# An antibody interface on the pyocin activator PrtN

The binder, an antibody Fv, covers a patch of helices and loops on the pyocin activator protein PrtN from Pseudoalteromonas. This surface mixes arginines and acidic side chains with a few hydrophobic ones.

Target sequence: MTANSDGSKDMYMLAEDFETQLLRLYGSPVLSGENLSTALGYSSLDAFRQAIHRKTVPVPLYTMENRRGRYAYVKDVADFLATMSHKQP

Starting design: VH: EVQLVESGGGLVQPKGSLKLSCATSGFTFSDYRMHWVRQAPGKDLEWVARIGRKKDNYATYYAASVKDRITISRDDSQSMLYLEMNSLRSEDTAMYYCVREEILIDDGFLDFWGQGTTLTVSS VL: EIQMTQTTSSLSASLGDRVTISCRASQDIDGWLNWYQQQPDGAVKLLIYYASNLHSGVPSRFSGSGSGTDYSLTITNLEQEDIATYFCQQDLEYPWTFGGGTKLEIK

Backbone model:
Amino acid sequence: MTANSDGSKDMYMLAEDFETQLLRLYGSPVLSGENLSTALGYSSLDAFRQAIHRKTVPVPLYTMENRRGRYAYVKDVADFLATMSHKQP
Amino acid sequence: EVQLVESGGGLVQPKGSLKLSCATSGFTFSDYRMHWVRQAPGKDLEWVARIGRKKDNYATYYAASVKDRITISRDDSQSMLYLEMNSLRSEDTAMYYCVREEILIDDGFLDFWGQGTTLTVSS
Amino acid sequence: EIQMTQTTSSLSASLGDRVTISCRASQDIDGWLNWYQQQPDGAVKLLIYYASNLHSGVPSRFSGSGSGTDYSLTITNLEQEDIATYFCQQDLEYPWTFGGGTKLEIK
């Protein structure tokens, strides 16, 4: 997977590539916990927990009735990763 | 059955050194973060230190009151936790608990505690 | 450093009663609060994590509530085994800190 594209079409393809990779790696359209922390590039779960508290996590986080913790959609994580990887000239 | 058994406590002179140990069994030790928590006689519980798992790069955190005098360490092959204490002071007199941290999703909590070992620093 | 305050240091109640133990944080801790039971012999066990989640094996007569800076542990149908000291603890940031404890006695 490469992240050197400059156009909106290239970013879309990159985001689909990340989504495919994340789905293959984690086997779920929803990420949480250590998997979500790792996918977003946090150095530790502790850093991720601090980001949750500071509200600086760069994707929407959801709570679910009768489930512990915070969750994010793989699509949103993939979109974020594509944005991060996209370099400006 | 999860077991955490502390040892190595005793009577030590001021400015002395001591190494506490915690033998663990009944769980996969390497999968858990580990803590030391202490309680001086008649006082509150005080968190002392944490050491992370291999996936945490064994990252350590210390209470300010013990920083630079105390080293937490672990041996995953032996399922052992350690607390090396130097330059001991009277305020280090306490019961010391070995404690396991469970991580559930992104929540962390201290779910199993040993029975403790007592350190007394003589005056 | 976040300070945890339990203003009630001891509490007496009868078997079968409902009691509520309070805990206040010096700042908003967003529900990152746990409750522990310490037996008279010093043994400690977890009761509640993340403000309101019952730990496995803990009787359902224990419950936790609260948000922001104010949290409570409620025990219903008090039993003899509930004679203990109860501590709250925040795990939002290091150093993790405990409340001063509330000692529960049964008349």

Structures and binding effects alike come from computation, not measurement. H: and L: mark the antibody's heavy and light chains, and unprefixed residues belong to the target. Numbering runs sequentially along each chain. Each variant is built on and compared with the incumbent, the best design so far.

## CDR-H3 and the neighbouring side chains

How does H:D106N+L:Y49A compare with the starting design?

Prediction: It ranks far worse. In CDR-H3, H:D106 forms a salt bridge with R70, lies against G69 and makes backbone hydrogen bonds involving R49 and R70, while framework residue L:Y49 rests on R68. Losing the charge or the aromatic ring could explain why the variant finds no reliable binding pose.

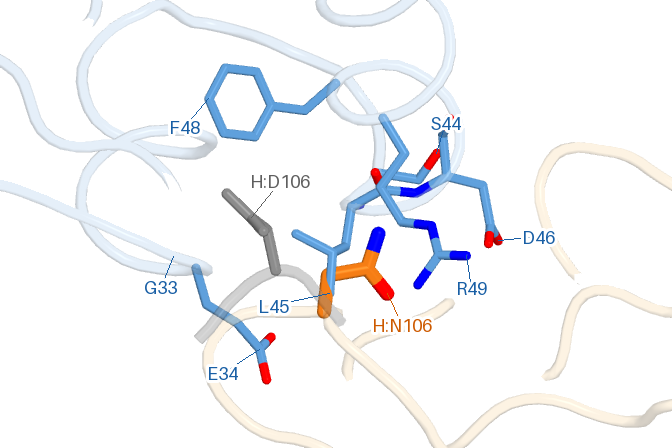
H:D106N near target L45, D46, F48 and R49, with the old side chain gray, the new one orange and target residues blue. Here and below, any dashes link polar atoms that lie close in one sampled model; the text follows the consensus of the predictions, so the two can differ.

What does H:G108A+L:D91K do?

Prediction: The pair is tolerated, ranking about level with the incumbent, which stays. H:108 only grazes R49 as either residue. In CDR-L3, lysine gives up the salt bridge and backbone hydrogen bond of L:D91 to R49, and L:N53 loses its hydrogen bond to R68. The contacts do not explain why these losses cost so little.

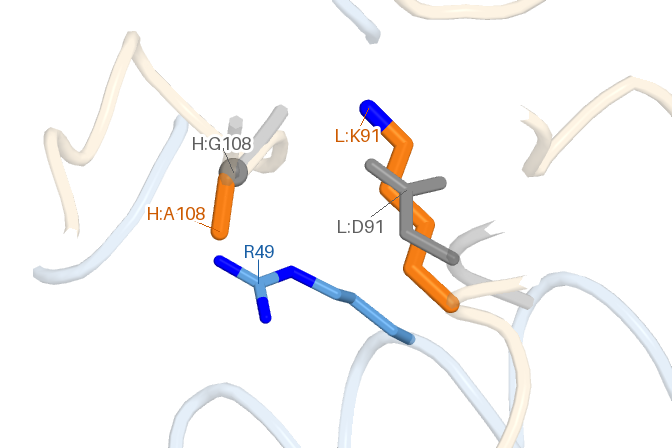
H:G108A and L:D91K with target R49.

What follows from H:R33K+L:W32F, in the first CDR of each chain?

Prediction: This variant is expected to be highly damaging. In the incumbent, H:R33 pairs with D46 and L:W32 lies against R49 and R70. Both mutations conserve chemical class, yet the model cannot place the antibody with confidence. Either could be responsible.

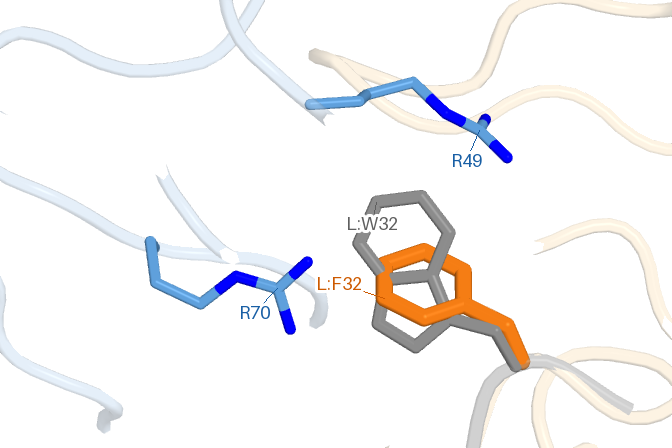
L:W32F with target R49 and R70.

How does CDR-H3 respond to H:I105R+H:D106P?

Prediction: The ranking falls steeply. H:I105 normally touches S32, R68 and G69, so arginine here would bring positive charge toward R68. Proline removes the acid that pairs with R70 and constrains the backbone. Either may account for the lack of a dependable pose.

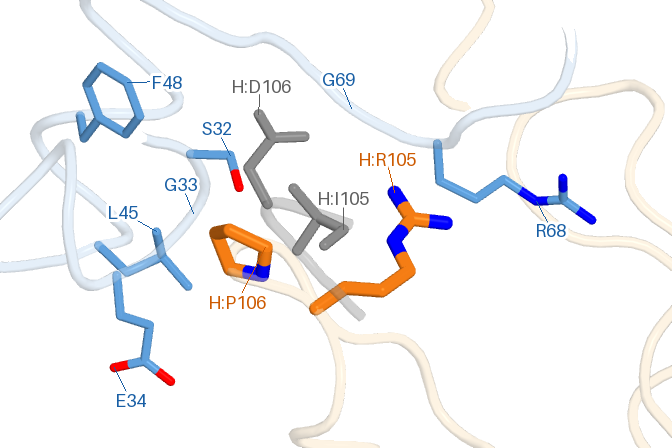
H:I105R and H:D106P near target S32, L45, R68 and G69.

## Around L45, D46 and the rim

What is the effect of H:I103N in CDR-H3?

Prediction: It ranks much worse. H:I103 makes a hydrophobic contact with L45, and with asparagine no convincing complex emerges. A polar amide is probably a poor partner for that leucine.

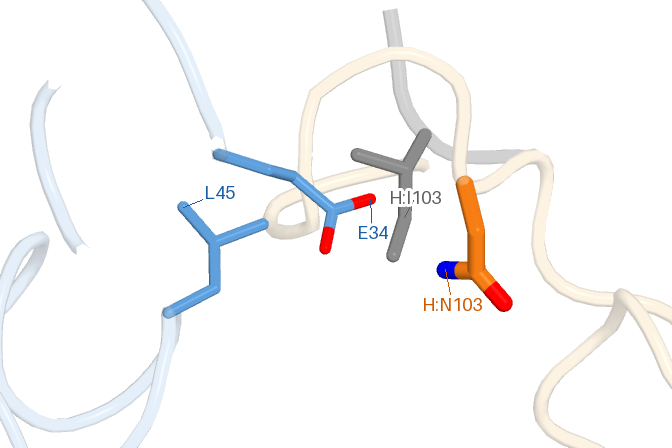
H:I103N with target E34 and L45.

Where does H:K55N+H:L104G rank?

Prediction: Far below the incumbent. H:K55 in CDR-H2 only brushes E34, whereas H:L104 in CDR-H3 leans on R68. Glycine removes that packing and may loosen the loop, a plausible reason the pose becomes uncertain, though the two mutations are not separated.

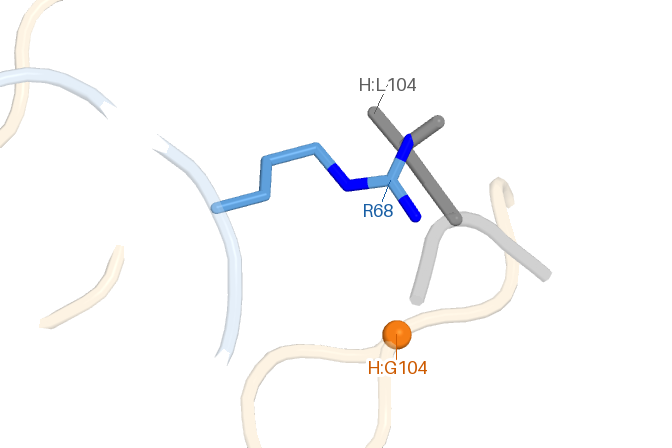
H:L104G with target R68.

What happens with H:R33K alone?

Prediction: It is predicted to be severely damaging. Lysine keeps the charge that pairs with D46, but no trustworthy pose results. The reach and multiple hydrogen-bond donors of arginine may be needed here. This mutation is enough to explain the earlier result with L:W32F, whose own effect remains unknown.

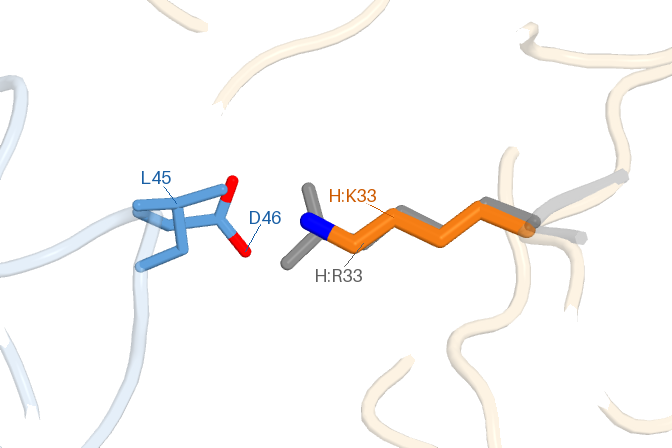
H:R33K with target L45 and D46.

How does L:G31N in CDR-L1 fare?

Prediction: It is tolerated, with essentially no change in rank, and is not carried forward. Neither glycine nor asparagine keeps contact with the target, which likely explains the indifference.

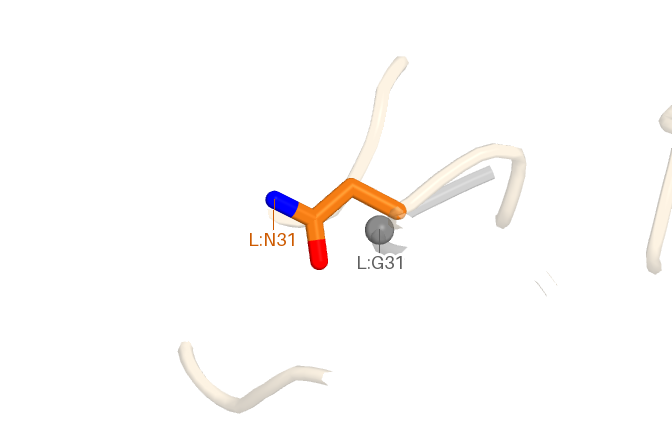
L:G31N, with no target residue near enough to draw.

What comes of H:I103K+L:D91W?

Prediction: The variant ranks far worse. Lysine replaces the hydrophobic partner of L45, tryptophan replaces an acid paired with R49, and the binding mode is left unresolved. The result echoes H:I103N, but the bulk of tryptophan could also contribute.

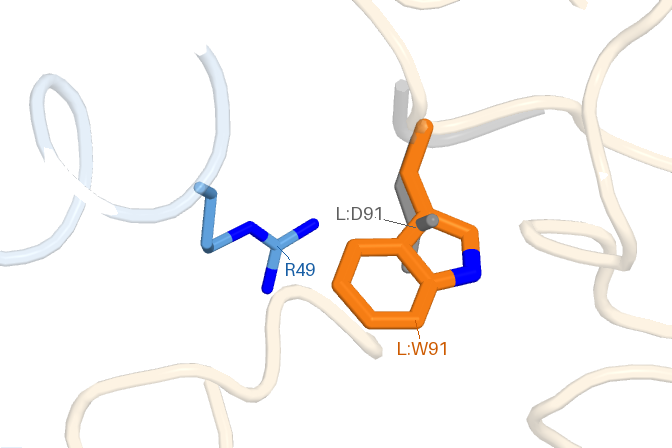
L:D91W with target R49.

## The third CDR of each chain

What does H:D107L do?

Prediction: It is predicted to be advantageous and becomes the incumbent. The aspartate sits near R49, R68, G69 and R70 but forms no salt bridge. Leucine touches R68 and G69 only lightly, while neighbouring H:D106 gains packing against I52. Removing an unpaired charge may let the loop settle closer, even on this basic patch.

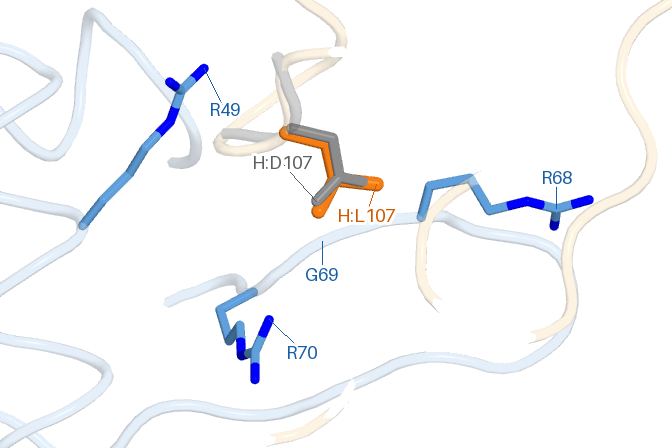
H:D107L with target R49, R68, G69 and R70.

How does H:D106E compare with that design?

Prediction: The two rank about equally, so aspartate stays. Glutamate preserves the R70 salt bridge and both backbone hydrogen bonds, and adds packing against F48 and R70. The position seems to accept either acid.

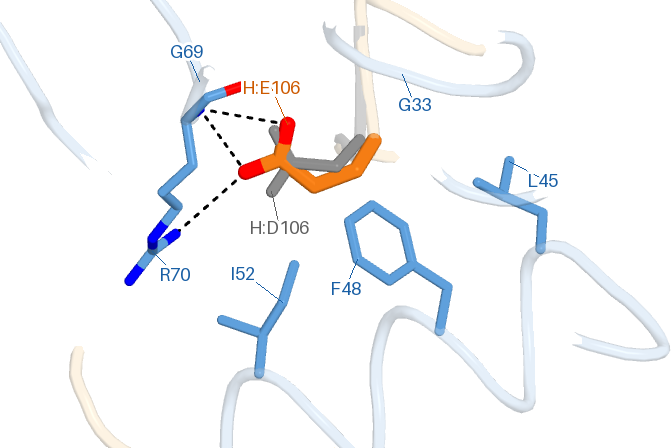
H:D106E with target F48, I52, G69 and R70.

What is the result of L:L92Y?

Prediction: A large drop in rank. L:L92 sits against H53 and makes a backbone hydrogen bond to Q50. With tyrosine the model settles on no clear arrangement, perhaps because the larger ring crowds this helix.

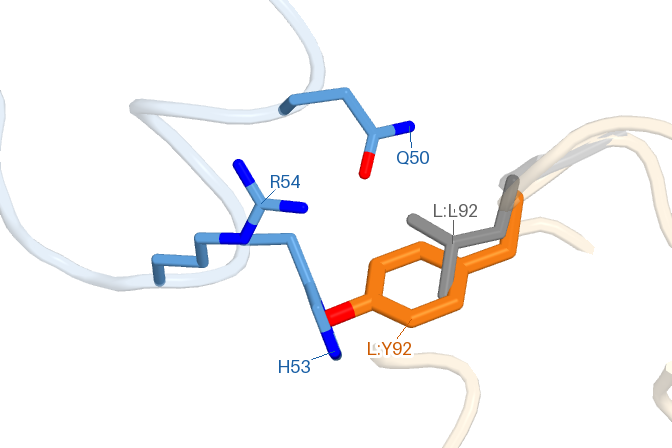
L:L92Y with target Q50, H53 and R54.

## The heavy-chain loops facing E34, R49 and R68

How does H:K55R+H:I105G fare?

Prediction: It ranks better, and both mutations enter the incumbent. H:K55 has no lasting contact in the preceding design, whereas arginine packs against E34 and forms a salt bridge with it. Glycine gives up the packing of H:I105 on S32, R68 and G69, leaving only faint contacts. Elsewhere, H:D106 gains contact with F48 and L:N53 loses its hold on R68. The new salt bridge or a freer CDR-H3 could supply the gain.

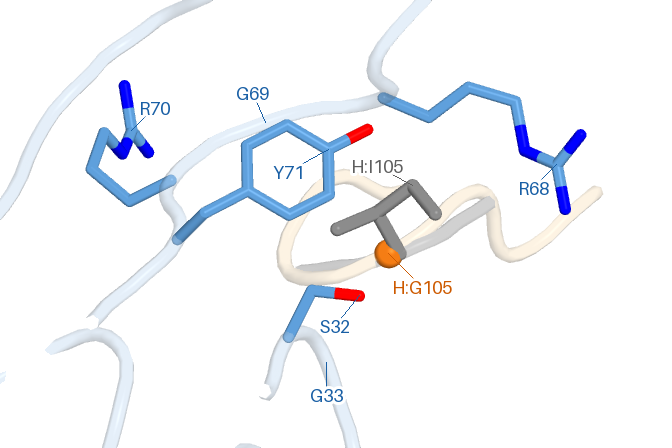
H:I105G with target S32, G33, R68 and G69.

What follows from H:G108L?

Prediction: This mutation is expected to be advantageous and is carried forward. Glycine hardly reaches R49, but leucine packs against it. R49 trades a salt bridge with H:E101 for a salt bridge and backbone hydrogen bond with L:D91, and no longer lies close to the like charge of H:R33. L:D30 gains a hydrogen bond to H53, while H:D106 loses its F48 contact. Leucine may steer R49 into a more favorable position, filling space that the alanine tried earlier could not.

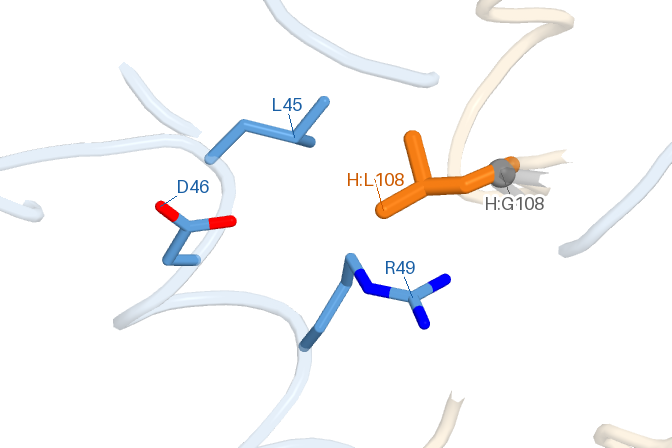
H:G108L with target L45, D46 and R49.

Where does H:D106E+H:L107D rank?

Prediction: It ranks worse, and the incumbent stands. Glutamate keeps the R70 salt bridge and the backbone hydrogen bonds. H:L107, by now packed against R68 and G69, reverts to an aspartate that only skims R49 and R68. Since H:D106E was neutral in an earlier background, the reversion is the likelier cause.

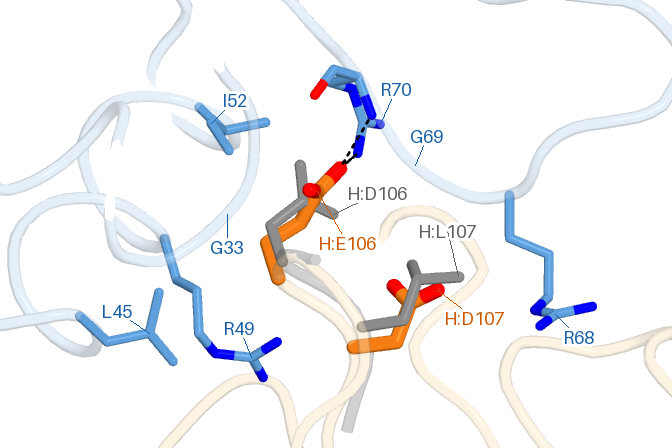
H:D106E and H:L107D with target R49, I52, R68, G69 and R70.

## The whole interface

The best design carries H:K55R+H:I105G+H:D107L+H:G108L. It ranks far better than the start, and its interface is predicted with confidence.

Final design: VH: EVQLVESGGGLVQPKGSLKLSCATSGFTFSDYRMHWVRQAPGKDLEWVARIGRKRDNYATYYAASVKDRITISRDDSQSMLYLEMNSLRSEDTAMYYCVREEILGDLLFLDFWGQGTTLTVSS VL: EIQMTQTTSSLSASLGDRVTISCRASQDIDGWLNWYQQQPDGAVKLLIYYASNLHSGVPSRFSGSGSGTDYSLTITNLEQEDIATYFCQQDLEYPWTFGGGTKLEIK

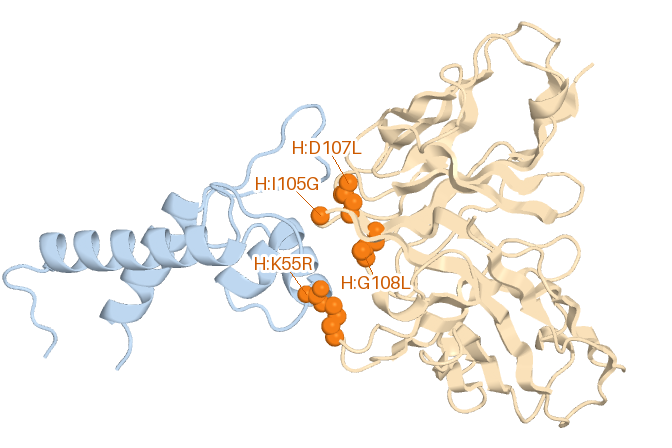
The final complex, with the target pale blue, the binder pale orange and side chains changed from the start as orange spheres.

The predictions favor arginines facing the target's acids: H:R33 and H:R50 at D46, and H:R53 and H:R55 at E34. Of these, H:R33 has the clearest support. R70 is best met by an acid at H:106, either aspartate or glutamate.

Elsewhere, the predictions favor hydrophobic packing, even against arginines: isoleucine at H:103 for L45, leucines at H:104 and H:107 for R68, and leucine at H:108 for R49. Glycine is accepted at H:105 alongside H:R55. The light chain contributes L:W32 against R49, I52 and R70, L:Y50 bonded to R70, and L:L92 against H53. L:D91 pairs with R49, although one variant tolerates its loss.

The modelled results argue against lysine at H:33, a polar side chain at H:103, tyrosine at L:92 and an unpaired acid at H:107. Removing the charge at H:106 also looks risky, though it is tested only alongside other mutations.